The target is the small ribosomal subunit protein bS6, from the Terrabacteria group: MRKYELMYIVNPSLDDATRGALIENLHGILTNNGATLVSVDEWGLRDLAYEIKDLTKGYYVVTTFTSAEEAALNEFDRLARINKDVVRHMIVRLDEQN

The starting binder is a nanobody: QVQLQESGGGLVQPGGSLRLSCAASGFTFSDYNMYWVRQAPGEGREWVSVILADSLLTYYADSVKGRFTIARDNVKNTLYLLMDSLKSDDTAVYYCAAVKADYTARIQQLHWGQGTQVTVSS

In silico complex, binder last:
């Protein structure tokens, strides 16, 4: 099992219900592909230091998860890149290498 | 080659303060998200704080919020952790860690420092 941190930024213009559904769908990509969620920390709406895709704000979510394989990471990366409401994302491997 | 060197640890009494430093070299410091992570004896590593490269957002674990302050100096290539109101359960080895804020990469690996010991004891 490897431990990962996912940080992603969601379109700040989404209403609460739409944002909540998007977050659930995004985390579903991980869990449907063999990942187990460890924690979800919604940092919330934050000012950006510079414009990203014409936005000056973003909604930050940080999710920690474990996975034995890379399927969850690959599928999340693929779908997030084509989702217009996911502004940015980054997956970082946290666990110690052999 | 990313290099990170922590310093500033030591022995302090409960309620005391310390400032940790992490000297960074071998990379463009301002492009990296920087972390403080600690490991108490016999325990796993616990995330303490993060400061992002591109937004300068800071975030703290609940266990240290209001007592610790993360800061970075992109001119001196140095990361800091200002620790106030120290408690015995803050005793740990404190590590500096870095990852490039590169949102085009699929998966990234943290680069770790060697750690500095902080001991809070009466």
């Amino acid at each position: 099992m490897r431990k990962y941190e996912l940080m992603y930024i969601v379109n700040p213009s989404l209403d609460d219900a739409t944002r909540g559904a998007l977050i659930e769908n995004l985390h579903g990509i991980l869990t449907n592909n063999g990942a187990t969620l460890v924690s979800v920390d919604e940092w919330g709406l934050r000012d950006l230091a510079y414009e990203i895709k014409d936005l000056t704000k973003g909604y930050y979510v940080v999710t920690t998860f474990t996975s034995a394989e890379e399927a969850a990471l690959n599928e999340f990366d693929r779908l997030a890149r084509i989702n217009k409401d996911v502004v940015r994302h980054m997956i970082v491997r946290l666990d110690e290498q052999n | 080659q990313v290099q990170l060197q922590e310093s500033g640890g030591g022995l302090v009494q409960p309620g005391g303060s310390l400032r940790l430093s992490c000297a960074a070299s071998g990379f463009t410091f301002s492009d990296y998200n920087m972390y403080w992570v600690r490991q108490a004896p016999g325990e796993g590593r616990e995330w303490v704080s993060v400061i992002l490269a591109d937004s300068l957002l800071t975030y703290y674990a609940d266990s240290v919020k209001g007592r610790f302050t993360i800061a970075r100096d992109n001119v001196k290539n140095t990361l800091y952790l200002l620790m106030d109101s120290l408690k015995s359960d803050d005793t740990a080895v404190y590590y500096c860690a870095a990852v490039k804020a590169d949102y085009t990469a699929r998966i990234q690996q943290l680069h770790w420092g060697q750690g500095t010991q902080v001991t809070v004891s009466s």

The nanobody sits across the target's β-sheet and a neighbouring helix. Its CDR2 loop covers the area around target Trp43, while CDR3 follows the target strand from Arg88 to Arg93 and reaches the helix between Leu73 and Arg81. Residues are numbered sequentially along each chain, not by an antibody scheme.

All structures and binding effects here are computed rather than measured, so they may be mistaken. Each mutant is made from the best design so far, the incumbent, and compared with it.

The first mutant is Y59F/Y103R. Binder Tyr59 rests on target Trp43, and binder Tyr103 lies against target Met7, Arg88, His89 and Met90. Predicted affinity decreases, and the complex cannot be modelled reliably. Putting a positive charge near target Arg88 may be unfavorable, though either edit could be responsible.

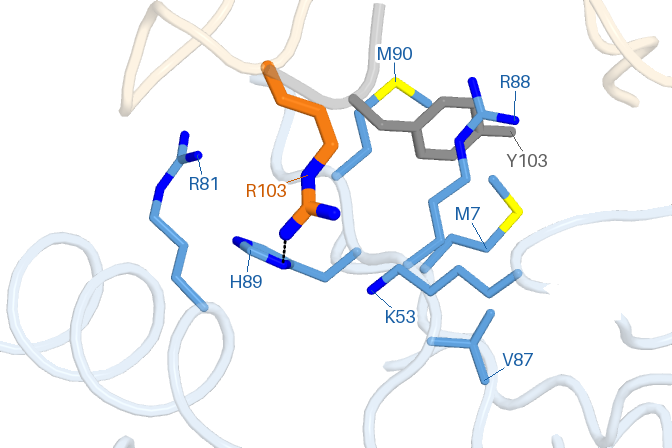
Y103R near target Met7, Arg88, His89 and Met90, with the old side chain gray, the new one orange and target residues blue. Here and below, any dashes link polar atoms that lie close in one sampled model; the text counts only contacts that most of the models share.

K100A/Y103W changes the same Tyr103 along with binder Lys100, which only grazes target Met90. Predicted affinity increases, making this the incumbent. Ala100 remains peripheral, while Trp103 keeps the tyrosine's partners and adds target Ile9. Elsewhere, binder Tyr35 settles against target Glu5, and binder Leu52 leaves target Trp43. The larger ring plausibly covers more nonpolar surface, but the two edits are not tested separately.

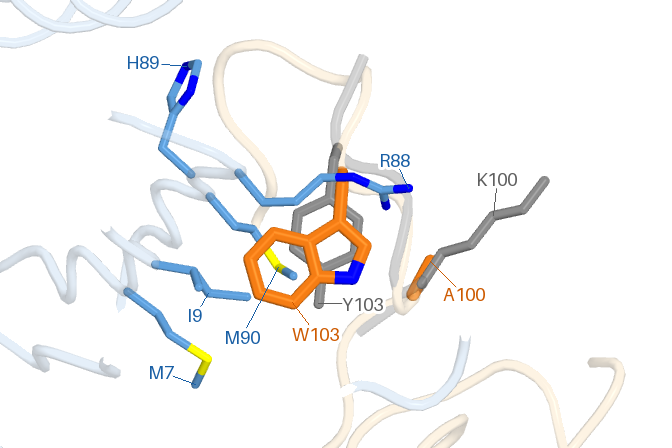
K100A/Y103W beside target Met7, Ile9, Arg88, His89 and Met90.

L110P replaces a CDR3 leucine that touches target Val92 and shares a backbone hydrogen bond with target Arg93. Predicted affinity is essentially unchanged, so leucine stays. Proline, which has no backbone NH, loses that bond but contacts both residues. New hydrogen bonds from binder Arg45 and Tyr59 to target Lys3 and Asp41 may compensate, although binder Asp62 also approaches the like-charged Asp41.

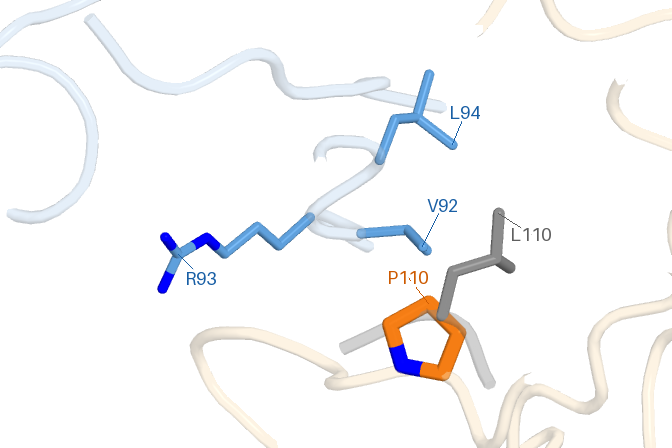
L110P with target Val92, Arg93 and Leu94.

Y59T removes the CDR2 ring that leans on target Trp43. Predicted affinity holds steady, and the edit is not kept. Threonine still touches that tryptophan and also hydrogen-bonds to it, perhaps making up for its smaller surface.

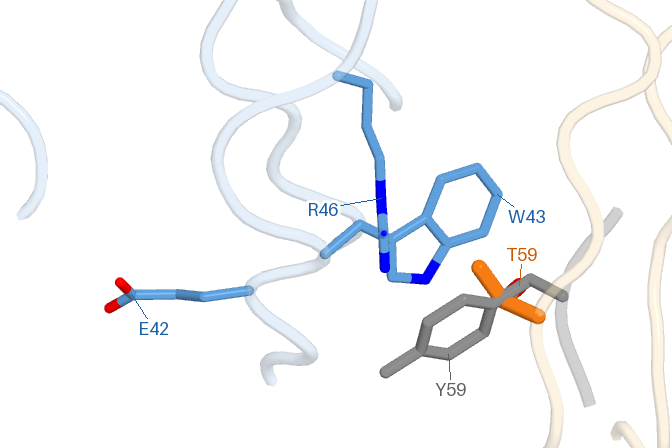
Y59T with target Glu42, Trp43 and Arg46.

Y59W puts a larger ring in place of the same tyrosine on target Trp43. There is no appreciable change in predicted affinity, and Tyr59 remains. Tryptophan finds no additional partner, suggesting that side chains of quite different sizes can supply this contact.

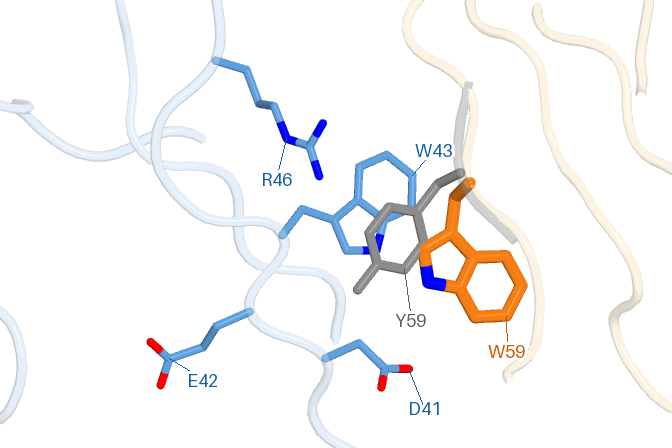
Y59W near target Asp41, Glu42, Trp43 and Arg46.

L52Y alters a CDR2 leucine lying against target Met7. The result is a decrease in predicted affinity, so the incumbent stands. Tyrosine keeps the Met7 contact, but binder Leu57 loses its hold on target Trp43. The bulkier ring may push its own loop out of position.

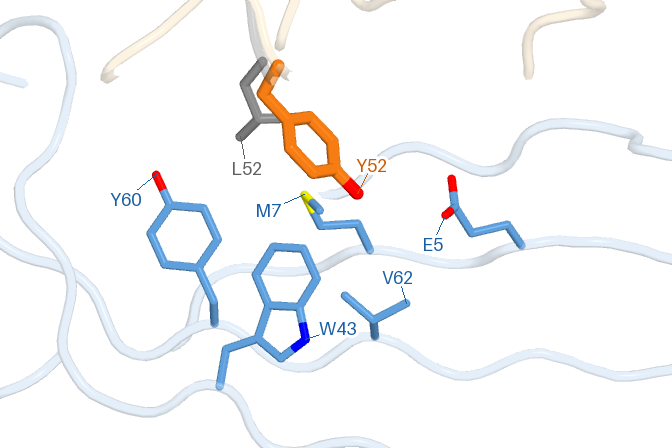
L52Y among target Glu5, Met7, Trp43 and Tyr60.

L110M returns to the leucine that touches target Val92 and pairs with the backbone of target Arg93. Predicted affinity increases, and the edit is carried forward. Methionine preserves both interactions and reaches target Leu94, while binder Gln108 gains contact with target Met90 and Val92. A longer, flexible side chain probably fits this hydrophobic stretch more fully.

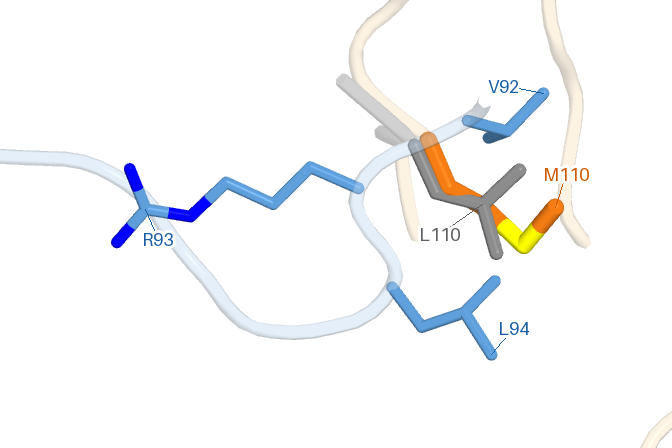
L110M beside target Val92, Arg93 and Leu94.

W103Y/R106Y edits two CDR3 positions. Trp103 spans target Met7, Ile9, Arg88, His89 and Met90. Arg106 faces the target helix, forming a salt bridge with Glu70, hydrogen-bonding to Asn74 and touching Asp77. Predicted affinity decreases sharply, and both edits are dropped. Tyr103 retains only target Arg88 and Met90. Tyr106 keeps target Asn74 and Asp77 and adds Leu73, but cannot form the salt bridge. Reduced packing and the lost charge pair could both contribute.

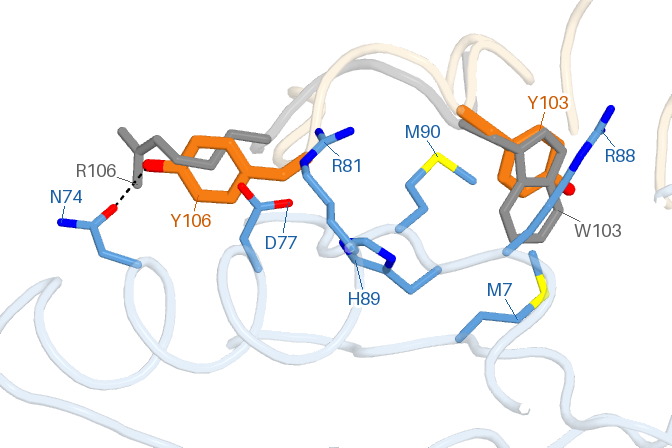
W103Y/R106Y with target Met7, Asn74, Asp77, Arg88 and Met90.

W103M changes only the tryptophan on the target's Met7, Ile9 and Met90 patch. A large decrease in predicted affinity follows, leaving the incumbent in place. No dependable binding arrangement emerges, but the result suggests that a flexible hydrophobic chain cannot stand in for a broad ring.

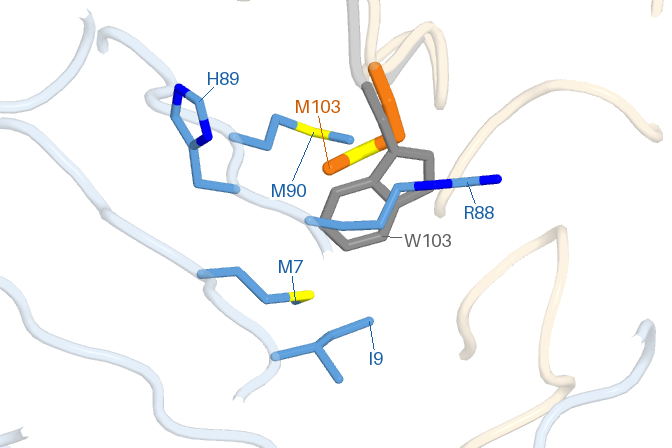
W103M laid onto the earlier design's pose, with target Met7, Ile9, Arg88 and Met90.

W103S offers that patch a small hydroxyl side chain instead of tryptophan. Predicted affinity decreases steeply, and serine is rejected. Its contacts are too uncertain to describe, though it is presumably too short to cover the surface.

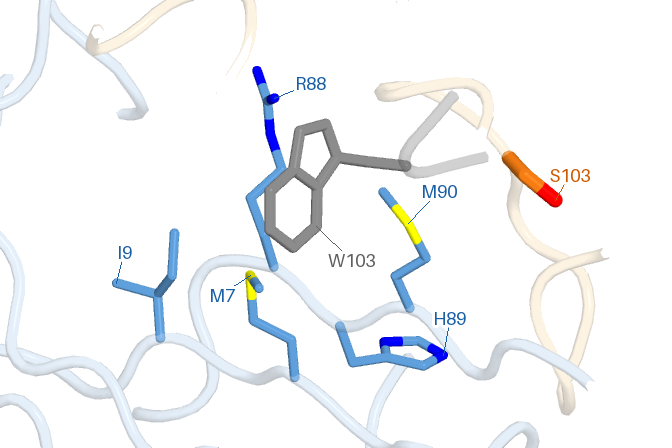
W103S laid onto the earlier design's pose, with target Met7, Ile9, His89 and Met90.

W103N swaps the same ring, on the same patch, for an amide. This brings a large decrease in predicted affinity, so Trp103 stays. The binder again has no trustworthy placement. Together, the three single edits suggest that this site needs a wide aromatic face.

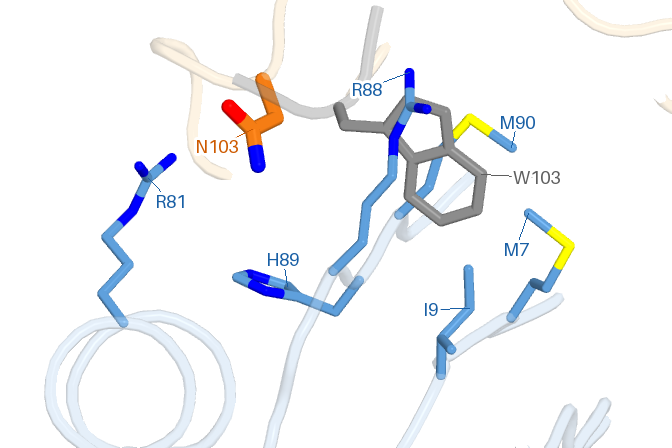
W103N near target Met7, Ile9, Arg81, Arg88 and Met90.

V99W/I107F enlarges two CDR3 residues: Val99, which touches target Val92, and Ile107, which in the starting design touches target Leu73. Predicted affinity decreases greatly, and the pair is discarded. Crowding is a reasonable guess, but without a reliable structure or separate edits, neither can be singled out.

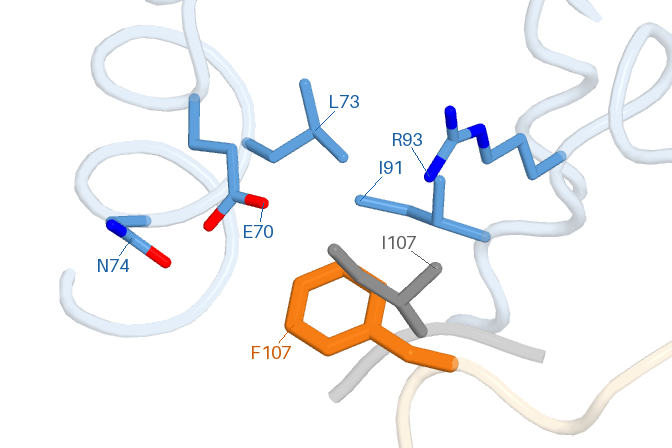
I107F among target Glu70, Leu73, Asn74, Ile91 and Arg93.

In L57D/Q108Y, the outgoing CDR2 leucine contacts target Trp43, Arg46 and Tyr60. The CDR3 glutamine touches target Met90 and Val92 and makes backbone hydrogen bonds with target Ile91 and Arg93. Predicted affinity decreases, and neither edit is kept. Tyr108 preserves the glutamine's interactions, whereas Asp57 holds only target Arg46. That points tentatively to a carboxylate being a poor partner for the two aromatic rings.

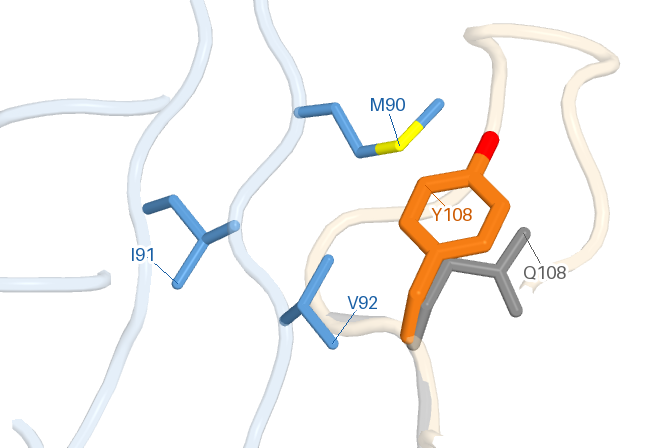
Q108Y alongside target Met90, Ile91 and Val92.

Q109Y replaces a CDR3 glutamine that merely brushes target Val92, Arg93, Asp95 and Glu96. With it, predicted affinity increases, giving a new incumbent. Tyrosine lies against target Arg93, and binder Ile107 picks up target Tyr4. Aromatic rings pair well with arginine's flat, charged end, which may explain the gain.

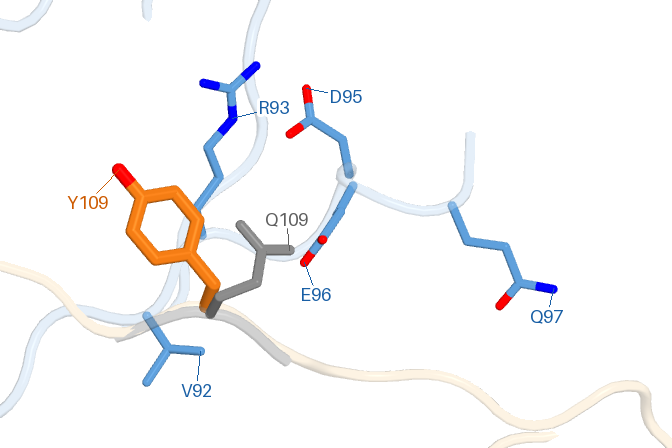
Q109Y near target Val92, Arg93, Asp95 and Glu96.

Y35N/L57I changes the CDR1 tyrosine that touches and hydrogen-bonds to target Glu5, plus the leucine on target Trp43, Arg46 and Tyr60. Predicted affinity stays about level, and the incumbent is retained. Asn35 has no lasting contact, Ile57 keeps the leucine's partners, and binder Leu52 regains target Trp43. Either the Glu5 interaction matters little or the CDR2 packing offsets its loss.

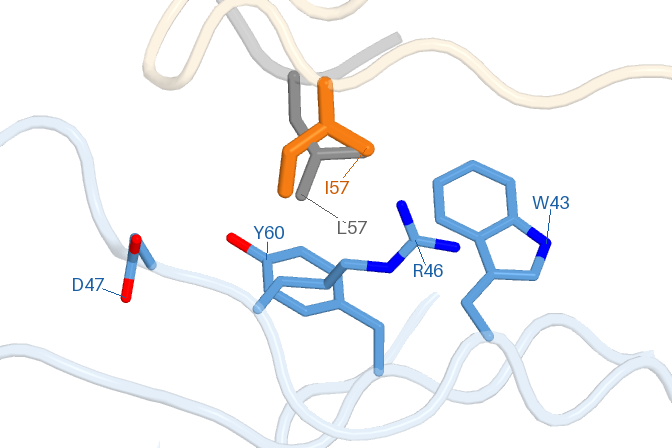
L57I with target Trp43, Arg46, Asp47 and Tyr60.

S55I/T104W replaces a CDR2 serine at the fringe of target Ala49 and Tyr60, and a CDR3 threonine whose backbone hydrogen-bonds to target Arg81. Predicted affinity decreases by a wide margin, so both are set aside. Ile55 nestles against target Leu48, Ala49 and Tyr60, but Trp104 scarcely reaches Arg81. Binder Trp103 also loses target Ile9, and binder Trp112 loses its hydrogen bond to the backbone of target Leu94. A disturbed CDR3 may outweigh the added packing.

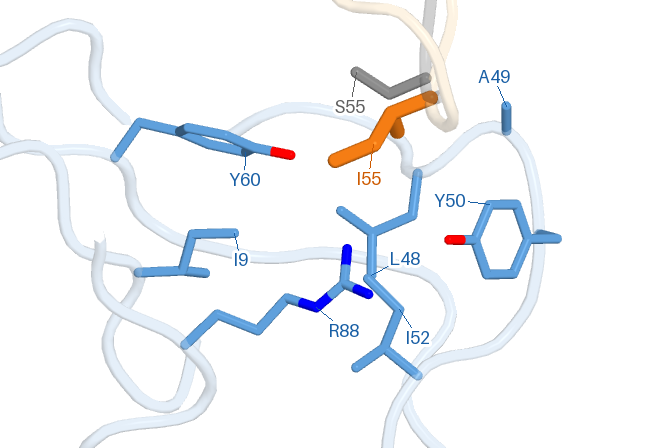
S55I among target Leu48, Ala49, Tyr50 and Tyr60.

D54Y/I107L alters a CDR2 aspartate that skims target Ala49 and Tyr50, and the isoleucine now resting on target Tyr4. Predicted affinity increases, and both edits are adopted. Tyr54 makes little contact, while Leu107 fits among target Tyr4, Leu73, Ile91 and Val92. Leucine's different branching probably suits this gap between helix and sheet. However, binder Leu52 and Ser55 also gain contacts with target Trp43 and Ala49, so the credit may be shared.

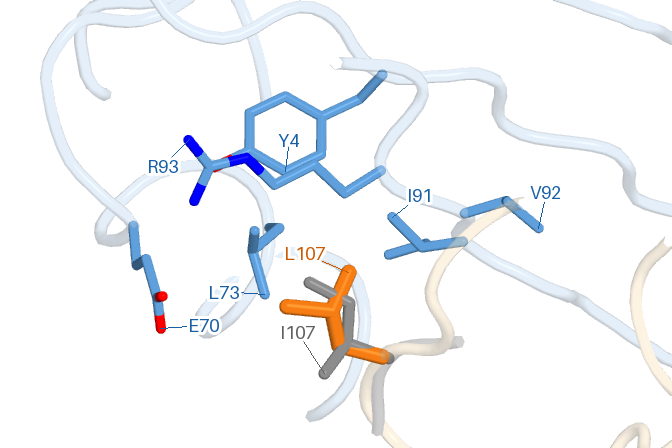
I107L among target Tyr4, Leu73, Ile91 and Val92.

The best design overall carries D54Y/K100A/Y103W/I107L/Q109Y/L110M. Its interface is modelled with confidence, and its predicted affinity is far above that of the start.

Its sequence is: QVQLQESGGGLVQPGGSLRLSCAASGFTFSDYNMYWVRQAPGEGREWVSVILAYSLLTYYADSVKGRFTIARDNVKNTLYLLMDSLKSDDTAVYYCAAVAADWTARLQYMHWGQGTQVTVSS

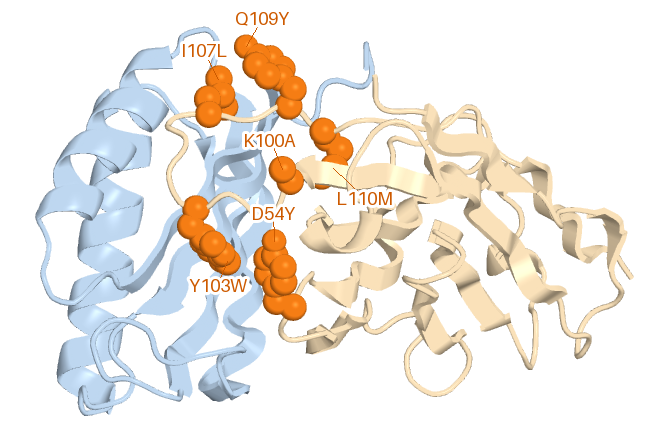
The final complex, with the target pale blue, the binder pale orange and the side chains that differ from the start as orange spheres.

Against this target, the predictions favor an interface carried by CDR3. The clearest preference is a broad aromatic ring, best supplied by tryptophan, at binder position 103, over target Met7, Ile9 and Arg88 to Met90. Single edits also support tyrosine at 109 against target Arg93 and methionine at 110 across target Val92 and Leu94, beside the backbone pairing at 108. Paired edits suggest, less firmly, leucine at 107, arginine at 106 for target Glu70, and a branched hydrophobic residue at 57 for target Trp43 and Tyr60. Binder position 59 is permissive.

The predictions disfavor non-aromatic residues at binder position 103 and tyrosine at 52. Large rings at 99, 104 and 107, and a negative charge at 57, also look risky, although each appears only alongside another edit.